Fitting a nanobody to an archaeal winged helix domain

How do you cover an oily patch surrounded by charges? That is the problem posed by this site on the ArnR1-like winged helix-turn-helix domain-containing protein from a Desulfurococcaceae archaeon, where methionine, leucine and phenylalanine sit among arginines and glutamates. All structures and binding outcomes here come from computation, not measurement.

The target sequence: MVRGSPSTQAVAILEIAAKLGGVVSGEALYAELRKLSDISFGEFLRLLMVLELRGLVRVTTASESRFFIHLTERAIKILTTRELPEEE

The starting nanobody: QVQLVESGGGLVQAGGSLRLSCAASGSVSFIAVWGWYRQAPGKQRELVAVIDDDGTADYADSVEGRSTISSDNAKNTVYLQLSSLKPEDTAVYYCNAFILKSEGSTSATEYWGQGTQVTVSS

Computed backbone of the complex, before any changes:
Amino acid sequence: MVRGSPSTQAVAILEIAAKLGGVVSGEALYAELRKLSDISFGEFLRLLMVLELRGLVRVTTASESRFFIHLTERAIKILTTRELPEEE
Amino acid sequence: QVQLVESGGGLVQAGGSLRLSCAASGSVSFIAVWGWYRQAPGKQRELVAVIDDDGTADYADSVEGRSTISSDNAKNTVYLQLSSLKPEDTAVYYCNAFILKSEGSTSATEYWGQGTQVTVSS
Repeated sequence: MVRGSPSTQAVAILEIAAKLGGVVSGEALYAELRKLSDISFGEFLRLLMVLELRGLVRVTTASESRFFIHLTERAIKILTTRELPEEE
Repeated sequence: QVQLVESGGGLVQAGGSLRLSCAASGSVSFIAVWGWYRQAPGKQRELVAVIDDDGTADYADSVEGRSTISSDNAKNTVYLQLSSLKPEDTAVYYCNAFILKSEGSTSATEYWGQGTQVTVSS
């Protein structure tokens, strides 16, 4: 539905992950994001790694092609105060 | 199965440059995103650069402005060019990739290389 800038999609990822408990499988997160965005799975994976570059998530891999996204304390702080990270 | 192998590490002087390579071999289907990580002695592994299949790249602040990630899809290879090297860049550098069975797939397998040592002397 919504096709936005990378920052809009990144915020949506963080908000969905928080709604789903702060630790969520990549599959579950992507399924929810697709309800709001026409993002490809490849673009989703890149955004997850960009969020990891910025210290907002950690991506952990289980065996058998499963991975999980963990919100960091910094991400939770941003979501509860609605303060976006400065560009650095 | 898929195997990632890094190369290009070594000893360089501060201020110098180095180009790391990572080649994927085996049953390589669709590489959705490449990453370069590094792990310095006594520190946790950190992600330093990413590039997707469209060539869109992003970098950690610690290497922004002096690194370039690029890929050659025909060779299933990713590169990391590091310049203005500092002793703080000393680390084992690992490539990784998320590989899909096809471009439309919604599941991915993450593969890791074994790492290549980069040592920057002053």

Numbering runs sequentially along each chain, not by an antibody scheme. Every change is in the nanobody, whose binding loops are called CDRs, and each variant is built on and compared with the best design so far.

What does Asp58→Met/Tyr59→Trp do in CDR2, where Asp58 forms salt bridges with target Arg46 and Arg54, and Tyr59 grazes target Leu53 and Arg54? The calculation disfavors it, so the starting design stays. Met58 rests against target Leu53, while Trp59 only brushes it. The new nonpolar contact may not repay the lost salt bridges.

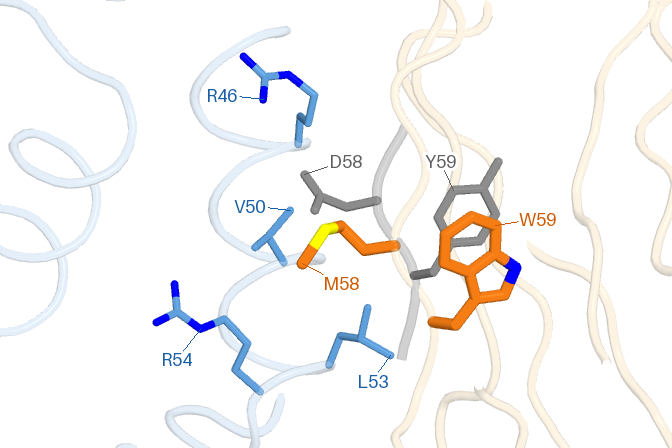
Asp58→Met/Tyr59→Trp near target Arg46, Val50, Leu53 and Arg54, with old side chains gray, new ones orange and target residues blue. Only one of the repeated predictions is pictured each time, with dashes for its possible hydrogen bonds; the discussion ignores those that don't recur across predictions.

How about Asp53→Ser/Gln replacing glutamate, that is, Asp53→Ser/Glu110→Gln? Asp53 in CDR2 has no lasting contact, and Glu110 in CDR3 hydrogen-bonds to target Thr61. This variant is favored and becomes the best design so far. Gln110 keeps the bond, and nanobody Tyr37 gains contact with target Glu52. Shedding two negative charges may help, though neither change is tested alone.

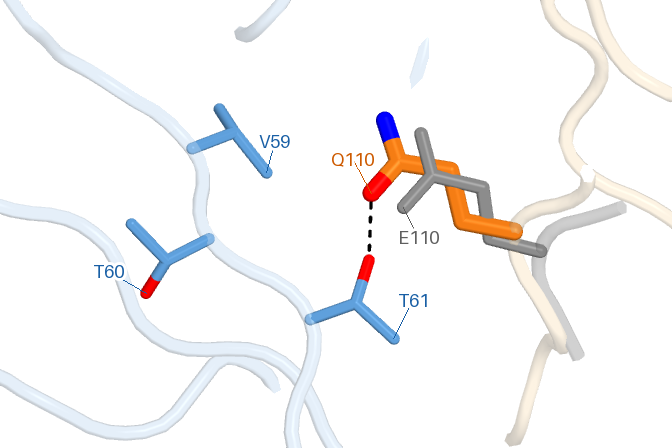
Glu110→Gln beside target Val59, Thr60 and Thr61.

What follows from Asp52→Glu/Gln110→Thr, which alters a CDR2 salt bridge to target Arg46 and that same bond to Thr61? The calculation strongly disfavors the pair. Glu52 retains the salt bridge, but Thr110 hardly reaches its partner, so the lost hydrogen bond is plausibly part of the cost.

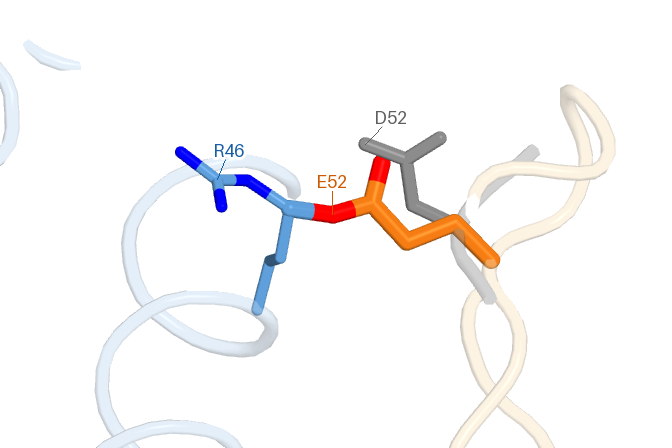
Asp52→Glu beside target Arg46.

Nanobody Asp58 now pairs with target Arg54, while Phe98 in CDR3 nestles against target Leu45, Met49 and Phe67. How does Asp58→Thr/Phe98→Tyr fare? It is heavily disfavored. Thr58 trades the salt bridge for contact with target Val50 and Leu53, and two packing contacts elsewhere disappear. Tyr98 keeps its neighbors, but its hydroxyl may suit their oily surface poorly.

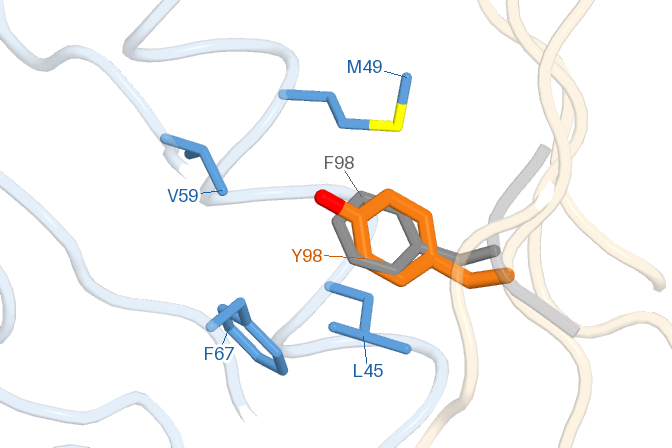
Phe98→Tyr among target Leu45, Met49, Val59 and Phe67.

And Asp58→Glu/Leu100→Ile, at the salt bridge to target Arg54 and a CDR3 contact with target Phe41? The calculation has no clear preference, and the changes are not kept. Both interactions survive, as fits such conservative swaps. Two new hydrogen bonds elsewhere bring no evident gain.

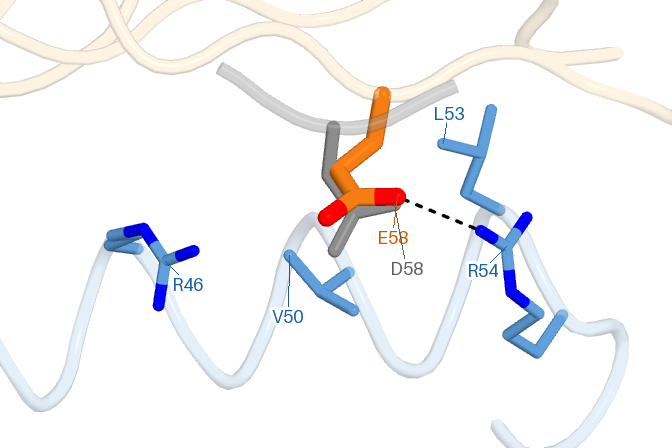
Asp58→Glu near target Arg46 and Arg54.

What happens with Asp52→Glu/Ser107→Val, given that Asp52 pairs with target Arg46 and Ser107 in CDR3 skims target Phe41? The variant is disfavored. The salt bridge persists, and Val107 merely grazes target Ser65. The contacts offer little explanation, but both variants carrying Glu52 lose ground, hinting that extra length is unwelcome there.

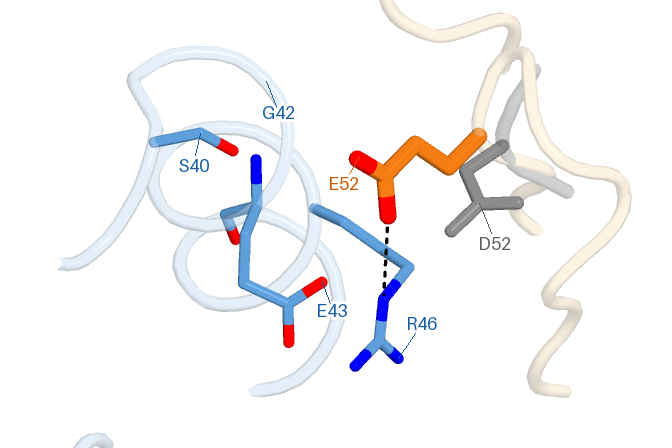
Asp52→Glu near target Gly42, Glu43 and Arg46.

Where does Ala57→Gln/Phe98→Tyr/Thr106→Trp lead? Ala57 in CDR2 has no stable partner, Phe98 lies on the oily patch, and Thr106 in CDR3 meets target Tyr30. The calculation disfavors this combination. Gln57 stays free, Tyr98 holds the same contacts, and Trp106 adds target Arg34. Suspicion again falls on the tyrosine hydroxyl, without proof.

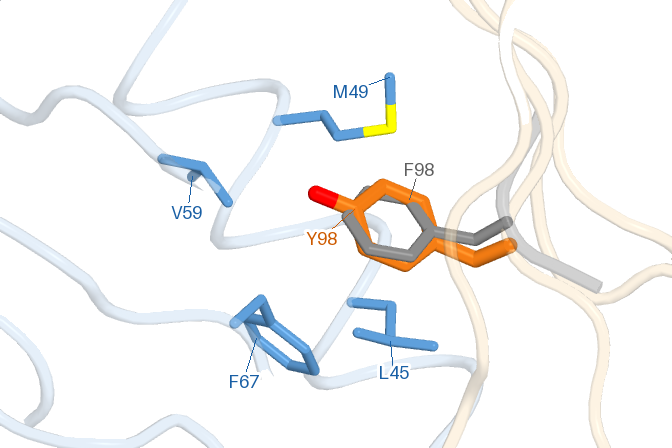
Phe98→Tyr against target Leu45, Met49 and Phe67.

Does Tyr59→Asp/Ser105→Gln matter, when Tyr59 has a backbone hydrogen bond to target Arg54 and Ser105 in CDR3 brushes target Phe41? It is neither favored nor disfavored, and is set aside. Both contacts remain, and a bond made through the backbone need not depend on the side chain.

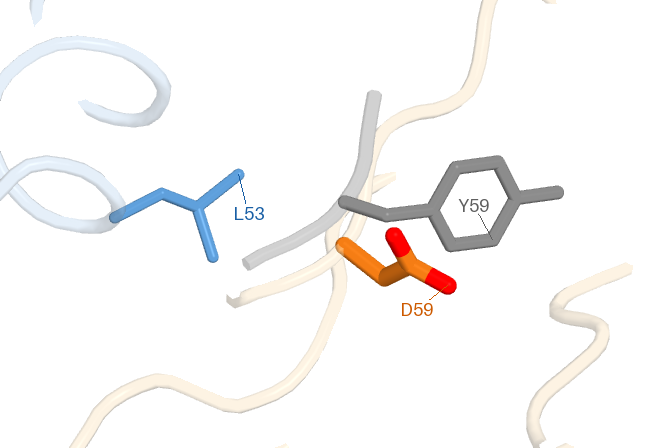
Tyr59→Asp beside target Leu53.

What of Tyr59→Phe/Leu100→Lys, at that backbone bond and the packing against target Phe41? This pair is disfavored. Phe59 loses the bond and only skims target Leu53. Lys100 still meets target Phe41, but a charged side chain may be a poorer partner for this ring than leucine.

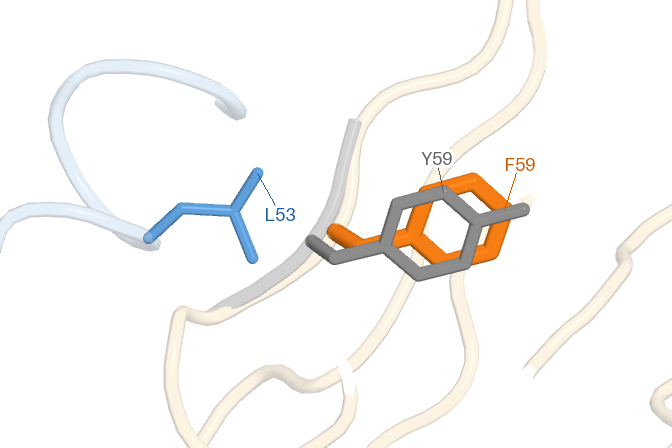
Tyr59→Phe beside target Leu53.

How does Asp52→Ala/Thr109→Ser compare, replacing the salt-bridge partner of target Arg46 and a CDR3 residue that grazes target Ser65? The calculation favors it, and both changes carry forward. Ala52 still lies against the arginine, Ser109 meets target Glu64, and nanobody Tyr111 gains packing and a hydrogen bond with that glutamate. The salt bridge appears dispensable, although either change could supply the gain.

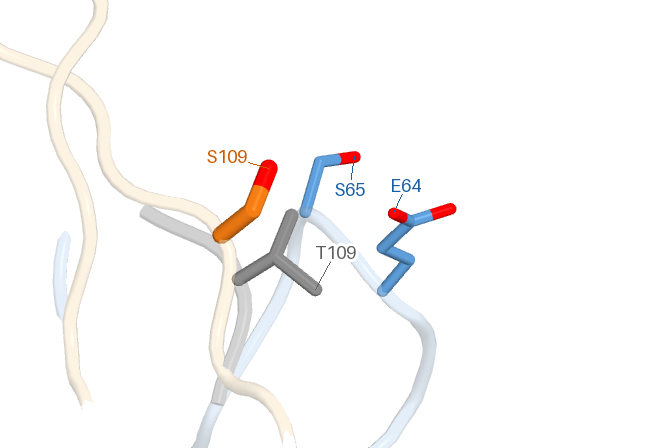
Thr109→Ser near target Glu64 and Ser65.

Within CDR3, Phe98 covers the oily patch, Lys101 lacks a steady partner, and Thr106 touches target Tyr30. What does Phe98→His/Lys101→Arg/Thr106→Ile bring? It is disfavored by a wide margin. Arg101 remains unengaged and Ile106 keeps its contact, but His98 retains only target Leu45. The smaller, more polar ring probably covers the patch less well.

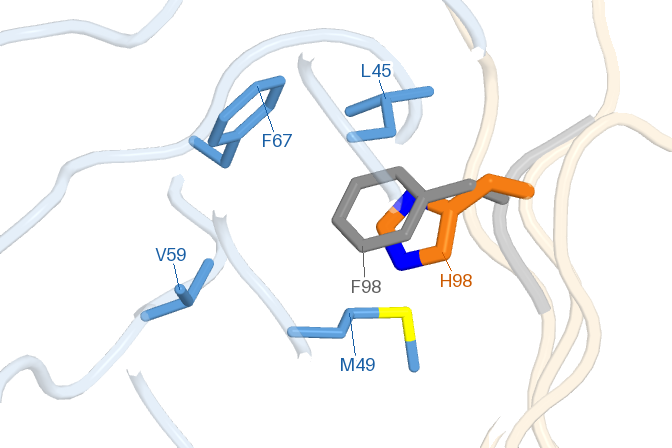
Phe98→His among target Leu45, Met49 and Phe67.

And Phe98→Asp/Thr106→Ile, starting from the same contacts with the patch and target Tyr30? The calculation strongly disfavors this too. Ile106 holds its place, while Asp98 loses target Met49 and Phe67. Putting a carboxylate against nonpolar surface is likely costly, though Ile106, shared by both variants, cannot be cleared.

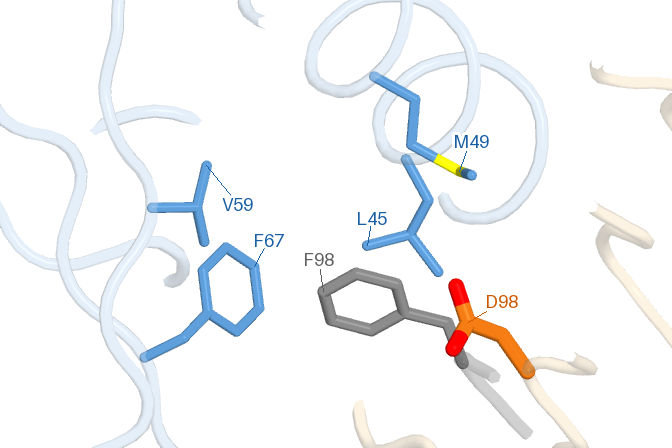
Phe98→Asp among target Leu45, Met49 and Phe67.

What comes of Thr106→Ser/Ser109→Tyr, whose old side chains touch target Tyr30 and Glu64 respectively? The result is about level, leaving the best design so far in place. Both contacts persist and Tyr109 adds target Ser65, while nanobody Tyr111 loses its hydrogen bond. Gain and loss may cancel.

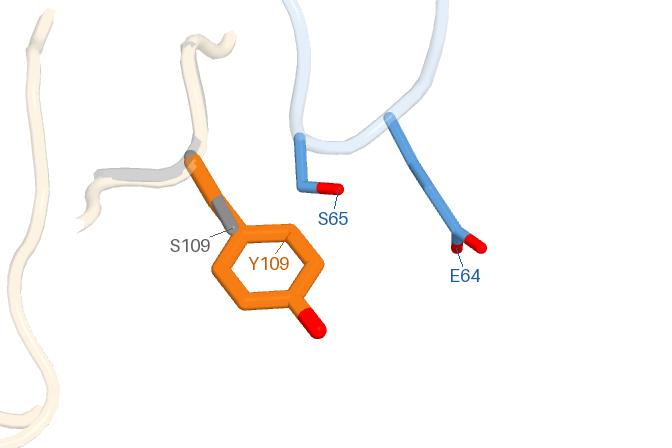
Ser109→Tyr near target Glu64 and Ser65.

Nanobody Val50 in CDR2 sits against target Met49 and Leu53, and nanobody Ser105 lightly touches target Phe41. What is the effect of Val50→Lys/Ser105→Tyr? It is sharply disfavored, and the complex cannot be modelled reliably. With no contacts to read, one can only infer that a long, charged lysine fits badly against those nonpolar residues.

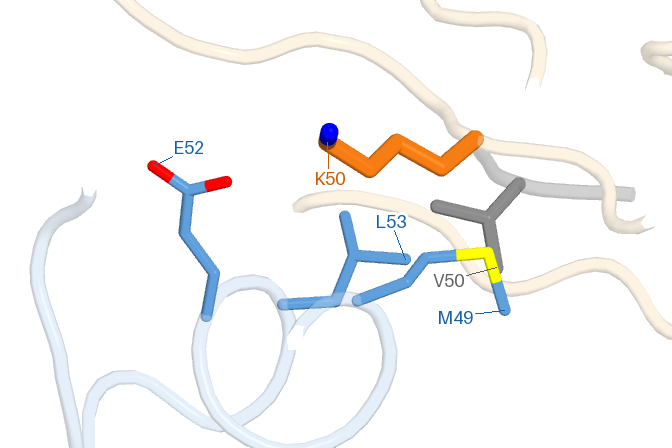
Val50→Lys near target Met49, Glu52 and Leu53.

How does Thr56→Arg/Asp58→Arg/Ser109→Arg turn out? Thr56 in CDR2 grazes target Arg46, Asp58 touches target Leu53 and pairs with Arg54, and Ser109 meets target Glu64. The calculation favors the trio, making it the best design so far. Arg56 forms a salt bridge with target Glu43 and lies along Arg46, Arg58 rests on target Val50, and Arg109 stays against target Glu64. The new pairing and packing may outweigh both the lost bridge and the repulsion of placing Arg56 and Arg58 near target Arg46, but no single change can be credited.

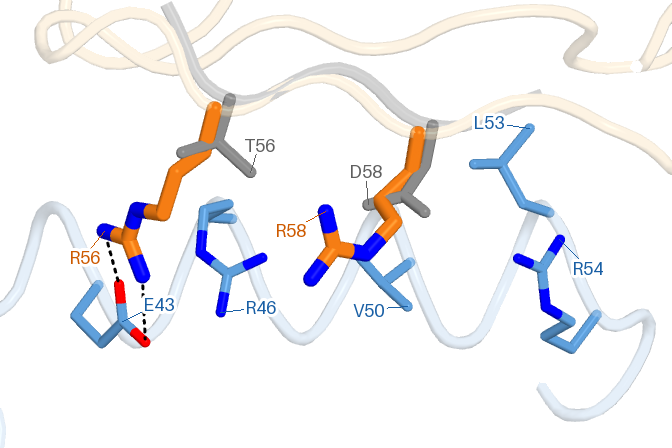
Thr56→Arg/Asp58→Arg near target Glu43, Arg46, Val50 and Arg54.

What about Tyr59→Phe/Asn96→Lys, where Tyr59 bonds through its backbone to target Arg54 and Asn96 in CDR3 just reaches target Met49? The calculation is essentially indifferent, and neither change is kept. Phe59 preserves the bond this time, and Lys96 makes only glancing contact with target Met49, Glu52 and Val59, perhaps too little to matter.

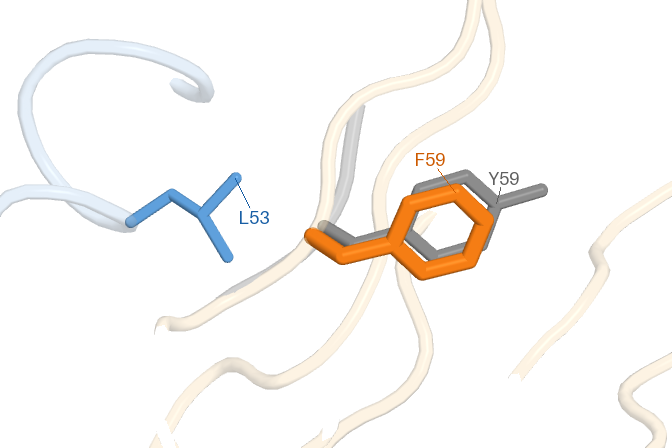
Tyr59→Phe next to target Leu53.

The best design overall carries Asp52→Ala/Asp53→Ser/Thr56→Arg/Asp58→Arg/Thr109→Arg/Glu110→Gln. It is strongly favored over the start, and its interface is predicted with confidence.

Its sequence: QVQLVESGGGLVQAGGSLRLSCAASGSVSFIAVWGWYRQAPGKQRELVAVIASDGRARYADSVEGRSTISSDNAKNTVYLQLSSLKPEDTAVYYCNAFILKSEGSTSARQYWGQGTQVTVSS

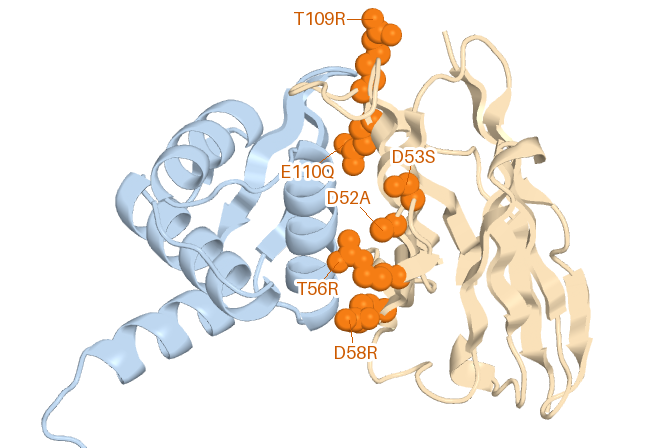
The final complex, with the target pale blue, the nanobody pale orange and side chains that differ from the start as orange spheres.

For this target, the predictions favor a nonpolar center: nanobody Val33, Tyr37, Leu47, Val50 and Phe98 cover target Leu45, Met49, Leu53 and Phe67, while leucine or isoleucine at 100 meets target Phe41. Hydrogen bonds surround it, from nanobody Gln44 and the Arg45 backbone to target Arg58, from the backbone at nanobody position 59 to target Arg54, and from nanobody Gln110 and Trp112 to target Thr61.

At the rim, the favored nanobodies are less acidic, with a small residue at 52, glutamine at 110, and arginines at 56, 58 and 109, the first reaching target Glu43. Since changes always come in groups, these individual preferences are inferences. With that caution, the predictions argue against polar or charged replacements for nanobody Phe98, lysine at 50 or 100, glutamate at 52, and a side chain at 110 too short to bond with target Thr61.